Designing an antibody Fv against a LysR-type helix-turn-helix protein

This Lactobacillus HTH LysR-type domain-containing protein poses a mixed chemical problem. Its site combines greasy and aromatic helical side chains, which need covering, with acidic groups and loop backbone, which need polar partners.

The target: MNDPDIMLNYLETLLKESNFTRAAEHLYISQPYLTQLIKRVEKKLGTTIINRDKVPFTLTESGQIYYQYLEC

The starting Fv: VH: QVQLVQSGAEVKKPGASVKVSCKASGYNFAKHPLSWVRQAPGQGIEWMGWILGYFGMENYAQKVQGRVTMTTDRSTSTAYMDLRSLRSDDTAVYYCARGIHAFDDGRITHETKYVWGQGTTVTVSS VL: DVVMTQSPLSLPVTLGQPASISCRSSQSLVDSGERRKLNWFQQRPGQSPRRLIYKLSNRESGVPDRFSGSGSGTDFTLKISRVEAEDVGFYYCMQEVGMSSTFGGGTKVEIK

Here is the predicted structure of the unmutated complex.
Amino acid sequence: MNDPDIMLNYLETLLKESNFTRAAEHLYISQPYLTQLIKRVEKKLGTTIINRDKVPFTLTESGQIYYQYLEC
Amino acid sequence: QVQLVQSGAEVKKPGASVKVSCKASGYNFAKHPLSWVRQAPGQGIEWMGWILGYFGMENYAQKVQGRVTMTTDRSTSTAYMDLRSLRSDDTAVYYCARGIHAFDDGRITHETKYVWGQGTTVTVSS
Amino acid sequence: DVVMTQSPLSLPVTLGQPASISCRSSQSLVDSGERRKLNWFQQRPGQSPRRLIYKLSNRESGVPDRFSGSGSGTDFTLKISRVEAEDVGFYYCMQEVGMSSTFGGGTKVEIK
């Protein structure tokens, strides 16, 4: 079940750790699950939400909008 | 500075429709969820719904589901709330409002603000 | 839908004295984890509402520290440590659950 508050926690943890493996560990989920979840969101939105090109990870413009949607 | 400026007061007959506008400035309008609420005379605040035009998303309160449509126009940074089949108990001040979360080069900050429009009085009377 | 019940409906206060406003939710907000989306709004006479408190206990920028929010489970409280004349008006709790918002019925604060 993808509760908006759960999704917010996942995004925040991922940005803080800037590493999928460490974020998944802190969230007590598998790294493949976290990666698939982010990919499913990006596919549904038709755009990327996380810039992974450098550390620390940042939200794309679309990611910032999605974050604010989840906080709504 | 973020501002939400609403259209002027309206007087309507039962059965008519009203379309209230909310023009945003100071931030990219289409990229923030915008909520609509209303307040009947001497009553509390009632949430009507929200819209996020960037992703084509909206959610309406059950009480007004089927009678309300919320839209956005990115070119004018204006949101609209269209309420149809008006009844006397739709008489209220209508507000647009939104939460704004600050980001620093794509990083989340703890800064947040909640902004309200000035309100639009809609009177429905025979 | 979640119902938010405020008490009292009317709260006459003496300047300089503390005031306390309660809000009760029909469902526990703890299910949202650490992200309790419980807000408090102030509406002065003739004005649009403004947010005072978000996420249970965080003060909005520019809100005096005499305002504080607290609570757990289904019971939440807004406190004004020392009421000032400018605090007259209506106060509303509001919670955000499942992409929906629900306001309490409001509490009128007025000076005796």

Structures and outcomes alike are computed, with every binding effect coming from a model's assessment of its own predicted interface. HC and LC mark the binder's heavy and light chains, each numbered sequentially; residues without either tag are the target's. Each variant is built on, and compared with, the best design so far, the incumbent.

1. What happens with asparagine in place of HC Asp105 and proline in place of HC Ile108, both in CDR-H3? The pair is predicted to stabilize the complex and is kept. Position 105 only grazes Thr58 either way, while proline retains isoleucine's packing on Leu15 and Tyr67 but loses Leu59. No new contact explains the gain, though proline may stiffen the loop.

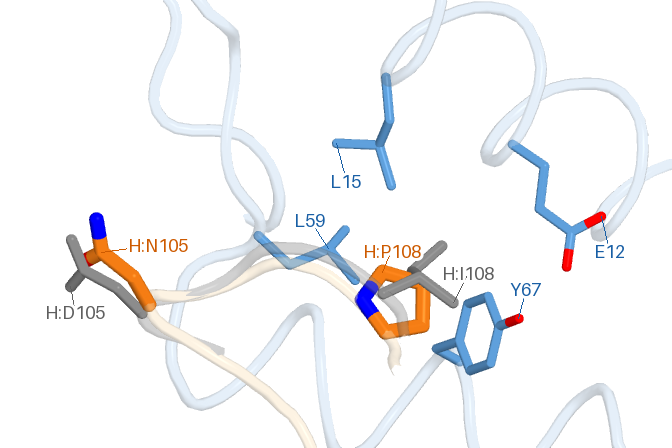
HC Pro108 and HC Asn105 near target Leu15, Leu59 and Tyr67, with old side chains gray, new ones orange and target residues blue. Here and below, any dashes link polar atoms that lie close in one sampled model; the text goes by what most predictions agree on, which may be fewer bonds.

2. How does the design fare with histidine in place of HC Tyr54 (CDR-H2) and leucine in place of HC Gly106 (CDR-H3)? It is far less likely to bind, by the model, which finds no reliable arrangement. In the incumbent, the tyrosine hydrogen-bonds to Ser62 and lies against Ile65, while the glycine pairs backbone to backbone with Leu59. Either mutation could be responsible.

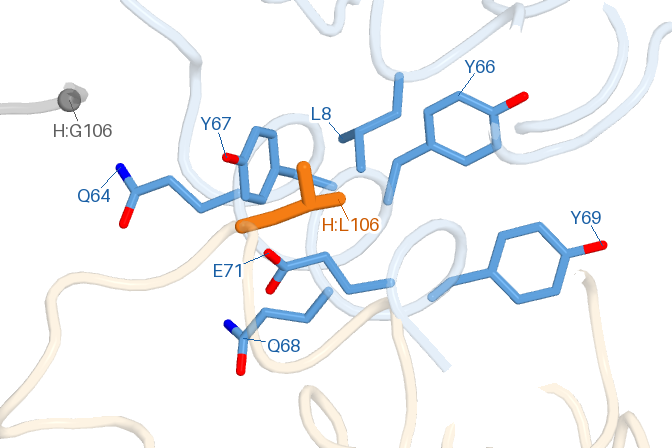
Leucine in place of HC Gly106, overlaid on the earlier pose, with target Gln64, Tyr67 and Gln68.

3. What about tryptophan in place of HC Tyr54, alanine in place of HC Gly106 and glycine in place of HC Pro108? These are predicted to destabilize the complex greatly, leaving its geometry uncertain. Tryptophan lacks the hydroxyl for Ser62, alanine restricts the backbone facing Leu59, and glycine offers Leu15 and Tyr67 no side chain.

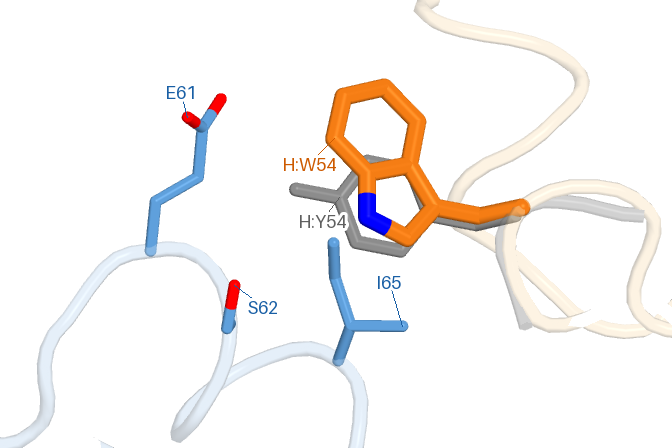
Tryptophan in place of HC Tyr54, overlaid on the earlier pose, with target Glu61, Ser62 and Ile65.

4. What follows from asparagine in place of HC Gly99 (CDR-H3) and valine in place of LC Gly33 (CDR-L1)? The variant is more likely to bind, by the model, and becomes the incumbent. Both new side chains merely brush the target, asparagine at Gln68 and Glu71, valine at Asn9. Packing appears between HC His32 and Gln68 and between LC Arg35 and Leu8, so the benefit may be indirect. LC Asp31 now sits near the like-charged Asp5.

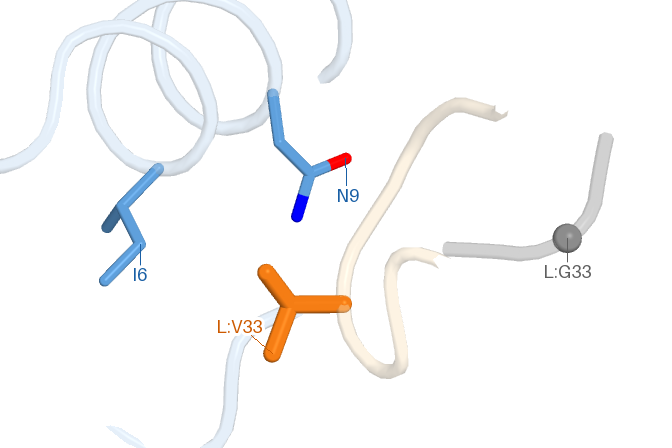
Valine in place of LC Gly33 beside target Ile6 and Asn9, with the old binder overlaid on the new pose.

5. What is the effect of threonine in place of HC Phe55 (CDR-H2), lysine in place of HC Arg107 (CDR-H3) and threonine in place of HC Pro108? Predicted stability falls sharply, with no dependable docking. Threonine probably cannot cover Leu45, Ser62, Ile65 and Tyr66 as phenylalanine does, but arginine's hydrogen bonds to the Leu15 and Phe57 backbone and proline's packing are also at stake.

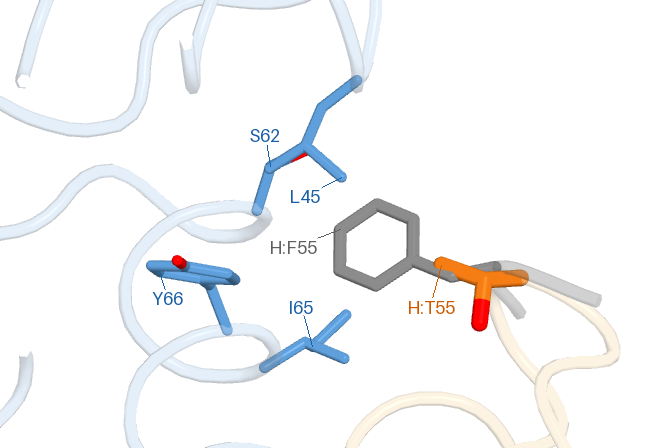
Threonine in place of HC Phe55, overlaid on the earlier pose, with target Leu45, Ile65 and Tyr66.

6. How does leucine in place of HC Asn99 work out alongside glycine in place of LC Glu96 (CDR-L3)? Predicted stability is about unchanged, so the incumbent stays. Leucine skims Gln68 and Glu71 as asparagine does, and glycine gives up only faint contact with Glu71 and Cys72. Both positions appear peripheral.

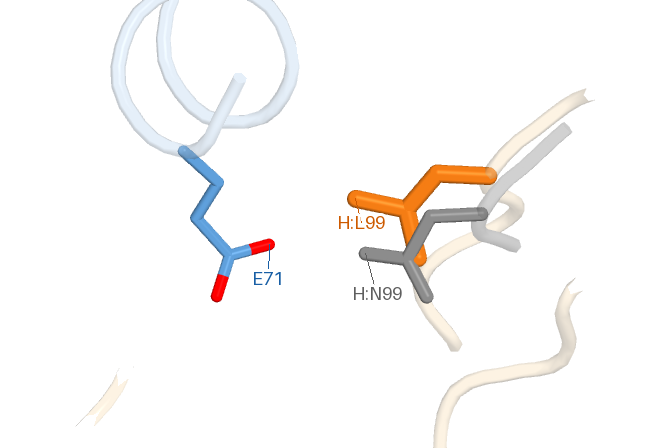
Leucine in place of HC Asn99 near target Glu71.

7. What comes of lysine in place of HC Leu52 (CDR-H2) and threonine in place of LC Lys37 (CDR-L1)? Binding becomes much less likely, by the model, and no convincing complex emerges. One mutation puts a charge where leucine covers Ile65 and Tyr69; the other removes the charge that pairs with Asp5. Both are plausible costs.

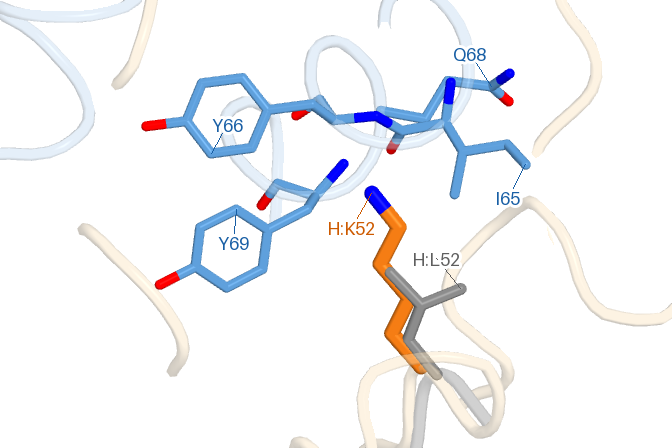
Lysine in place of HC Leu52, overlaid on the earlier pose, with target Ile65 and Tyr69.

8. And tryptophan in place of HC Leu52, with asparagine in place of LC Arg35 (CDR-L1)? The pair is predicted to destabilize the complex severely, and the placement is unreliable. Tryptophan may fit poorly against Ile65 and Tyr69. Asparagine cannot reproduce arginine's salt bridge to Glu12, though that loss is not tested alone.

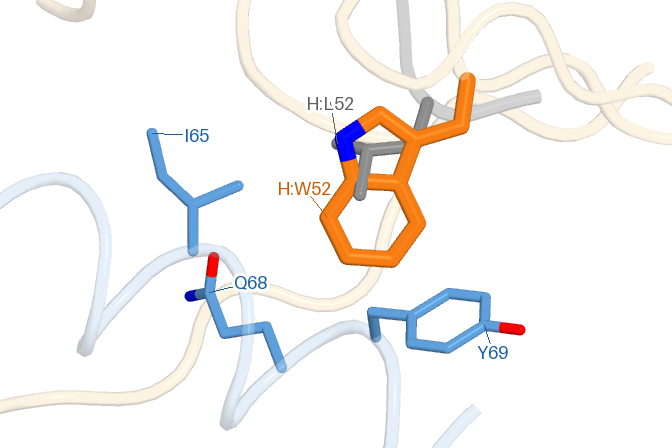
Tryptophan in place of HC Leu52 near target Ile65, Gln68 and Tyr69.

9. What do serine in place of LC Asp31 (CDR-L1) and arginine in place of LC Lys37 do? They are predicted to stabilize the complex, and both are carried forward. Serine, just touching Asp3, removes a negative charge near Asp5. Arginine keeps lysine's salt bridge to Asp5 and adds hydrogen bonds to the Leu70 and Glu71 backbone. Together these seem to outweigh the loss of HC His101's Tyr67 packing and Glu71 hydrogen bond.

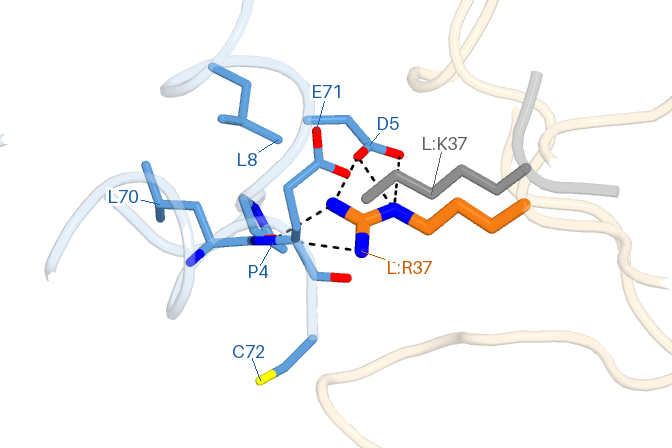
Arginine in place of LC Lys37 with target Asp5, Leu70 and Glu71.

10. What results from serine in place of HC Lys31 (CDR-H1), glutamine in place of HC Phe103 (CDR-H3) and methionine in place of HC Gly106? The variant is far less likely to bind, by the model. Serine forfeits the Glu61 salt bridge, and glutamine only grazes a surface where phenylalanine covers Leu59, Gln64, Tyr67 and Gln68. The backbone bonds from HC positions 106 and 107 also vanish, suggesting that the loop loses its grip.

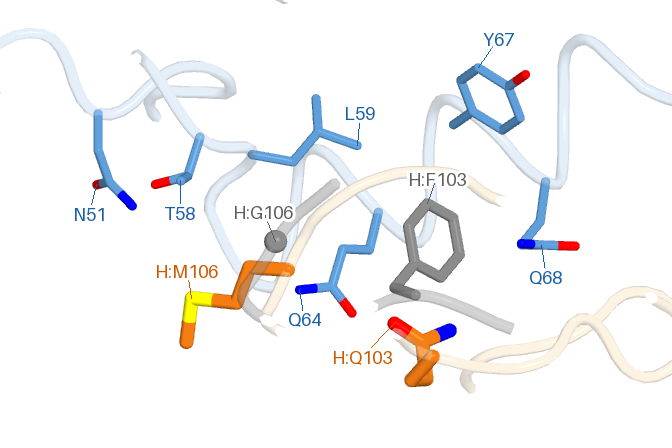
HC Gln103 and HC Met106 with target Leu59, Gln64, Tyr67 and Gln68.

11. How does tryptophan in place of HC Tyr54 fare with arginine in place of HC Gly106? A large destabilization is predicted. Tryptophan still meets Ile65 but loses the Ser62 hydrogen bond, whereas arginine preserves the Leu59 backbone bond and adds packing on Thr58. That points toward position 54, although replacing glycine could carry a hidden strain.

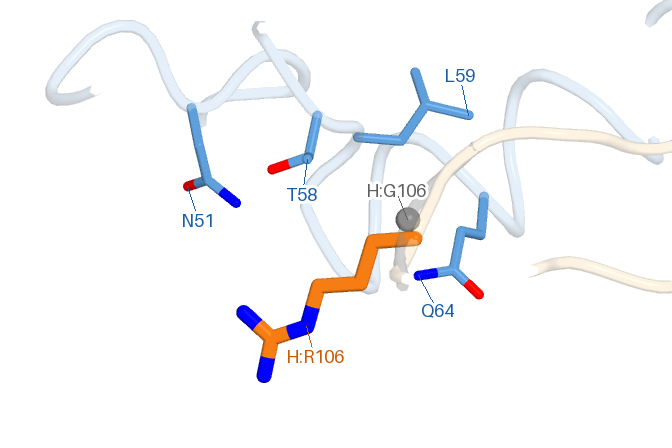
Arginine in place of HC Gly106 with target Thr58, Leu59 and Gln64.

12. What about isoleucine in place of HC Leu52 and tyrosine in place of LC Arg35? The model makes this variant less likely to bind. Isoleucine shifts the packing from Ile65 to Tyr69. Tyrosine makes no lasting contact, giving up arginine's packing on Asp5 and Leu8 and its salt bridges to Glu12 and Glu71, with little apparent compensation.

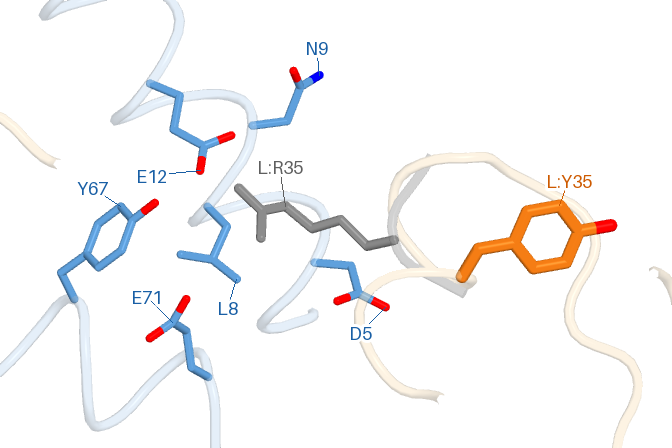
Tyrosine in place of LC Arg35 with target Asp5, Leu8, Glu12 and Glu71.

13. What if tyrosine in place of LC Arg35 accompanies phenylalanine in place of HC Pro33 (CDR-H1)? This is predicted to destabilize the complex. Tyrosine again finds no partner. Phenylalanine keeps proline's Cys72 contact but trades Gln68 for Tyr69, and neighboring HC His32 loses its hydrogen bond to Gln68, perhaps displaced by the larger ring.

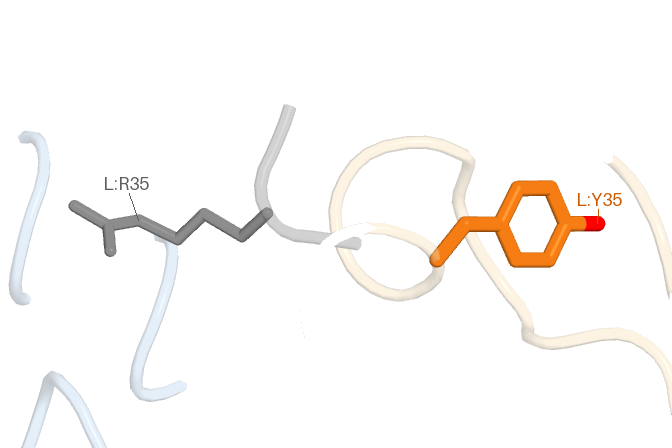
Tyrosine in place of LC Arg35, with the old binder overlaid on the new pose and no target residue near enough to draw.

14. What happens with lysine in place of HC Arg107 and aspartate in place of LC Arg35? Binding is less likely, by the model. Lysine holds the Leu15 backbone but drops Phe57, plausibly because its single amine spans less than arginine's forked tip. Aspartate makes no steady contact with the acidic patch, although LC Arg36 takes over the Glu12 salt bridge.

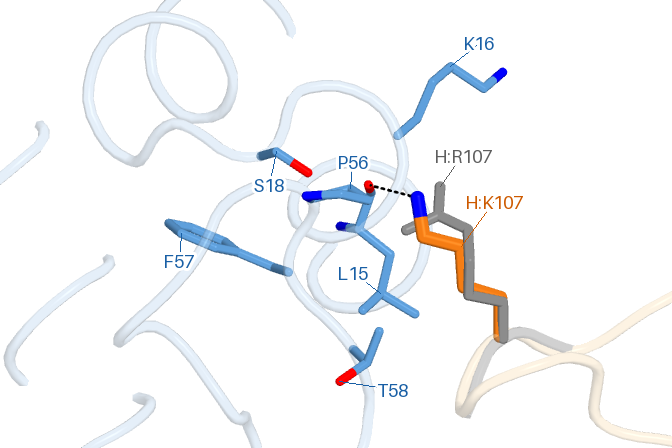
Lysine in place of HC Arg107 with target Leu15, Pro56 and Phe57.

15. What is the outcome of serine in place of HC Tyr54 and threonine in place of LC Arg37? The complex is predicted to be much less stable, and its structure is unresolved. Serine keeps a hydroxyl but probably lacks the reach for Ser62 and the bulk for Ile65. Threonine is neutral and likely too short to link Asp5 with the Leu70 and Glu71 backbone.

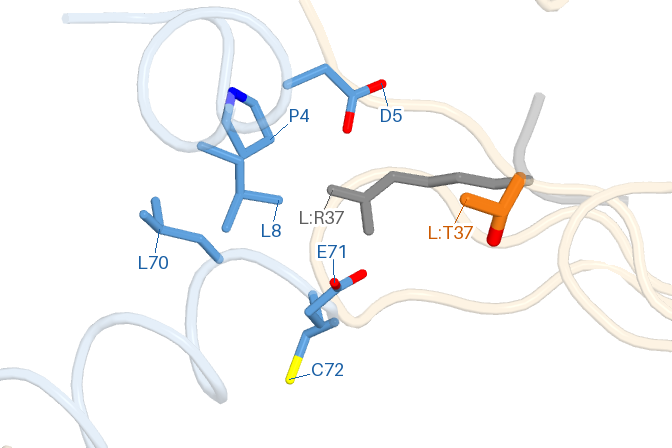
Threonine in place of LC Arg37, overlaid on the earlier pose, with target Asp5, Leu70 and Glu71.

16. How about tyrosine in place of HC Pro33, leucine in place of HC Pro108 and valine in place of LC Arg37? By the model, binding is far less likely, with no trustworthy orientation. Valine has neither charge nor side-chain donors for arginine's partners. The two prolines, against Gln68 and Cys72 and against Leu15 and Tyr67, disappear too, so the cause stays open.

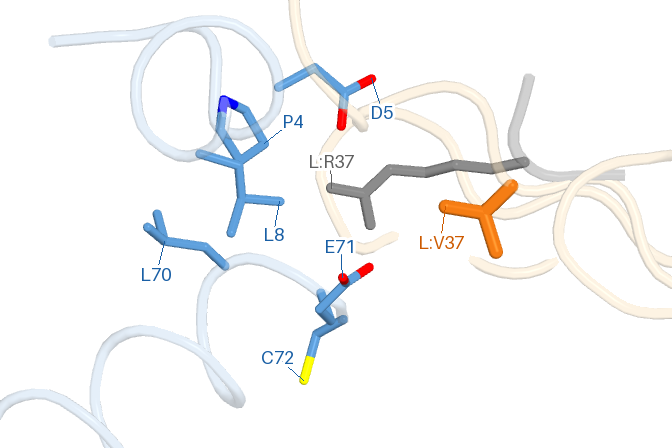
Valine in place of LC Arg37, overlaid on the earlier pose, with target Asp5, Leu70 and Glu71.

17. What do arginine in place of HC His101 (CDR-H3), asparagine in place of LC Arg35 and phenylalanine in place of LC Met99 (CDR-L3) produce? The trio is predicted to stabilize the complex and is adopted. Where histidine rests on Gln68 and Glu71, arginine packs on Tyr67 and Gln68 and salt-bridges Glu71. Phenylalanine keeps methionine's Pro4, Tyr69 and Leu70 contacts, losing Cys72. Asparagine only brushes Asp5, and LC Lys55 releases Glu71, but LC Ser32 gains hydrogen bonds to Asp3 and packing on Ile6. LC Arg35 thus seems dispensable when other contacts compensate.

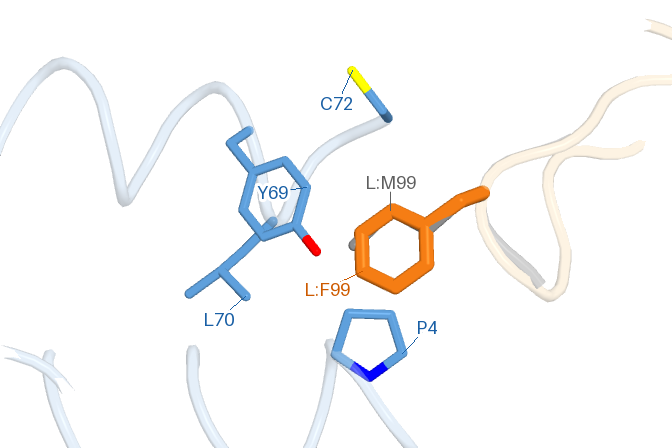
Phenylalanine in place of LC Met99 with target Pro4, Tyr69 and Leu70.

18. What about serine in place of HC Asn28 and isoleucine in place of HC Phe29, both in CDR-H1? The variant is about as likely to bind, by the model, and the incumbent stands. Neither position holds a steady target contact before or after, which probably explains the indifference.

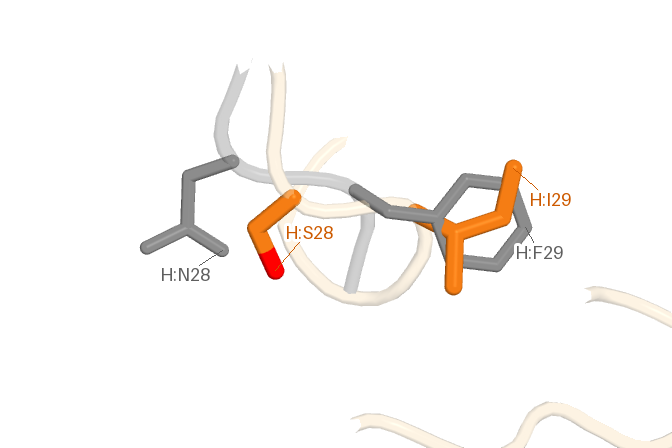
HC Ser28 and HC Ile29, with no target residue near enough to draw.

The best design is variant 17, which also carries the mutations of variants 1, 4 and 9. Its interface is confidently modelled, and it is predicted to be far more likely to bind than the start.

Its sequence: VH: QVQLVQSGAEVKKPGASVKVSCKASGYNFAKHPLSWVRQAPGQGIEWMGWILGYFGMENYAQKVQGRVTMTTDRSTSTAYMDLRSLRSDDTAVYYCARNIRAFDNGRPTHETKYVWGQGTTVTVSS VL: DVVMTQSPLSLPVTLGQPASISCRSSQSLVSSVENRRLNWFQQRPGQSPRRLIYKLSNRESGVPDRFSGSGSGTDFTLKISRVEAEDVGFYYCMQEVGFSSTFGGGTKVEIK

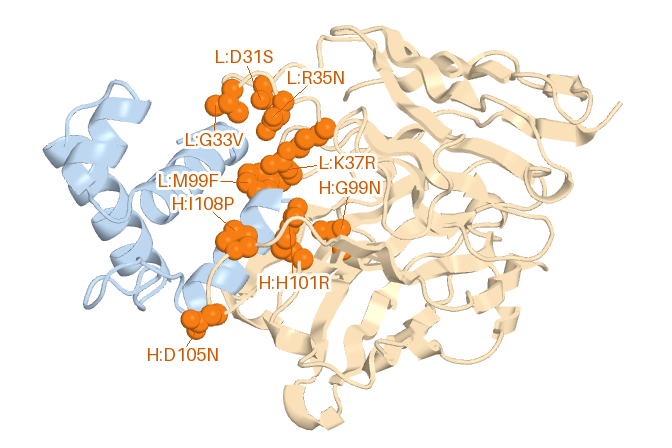
The whole final complex, with the target pale blue, the binder pale orange and side chains that differ from the start as orange spheres.

Mutations always come in groups here, so individual preferences are inferences. The predictions favor covering the target's last helix with nonpolar and aromatic side chains: HC Trp50, HC Leu52, HC Phe55, HC Phe103, HC Pro33, HC Pro108 and LC Phe99. They favor HC Tyr54 for its combined ring and hydroxyl, and HC Gly106 and HC Arg107 for engaging the target's backbone. For the acids, they favor long positive side chains, with HC Lys31 at Glu61, HC Arg101 at Glu71 and LC Arg37 at Asp5, plus neutral hydroxyls at LC 31 and 32. They disfavor negative charge near Asp5, short neutral residues at LC 37, polar replacements for the phenylalanines at HC 55 and 103, and every substitution tried at HC 52, 54 and 106.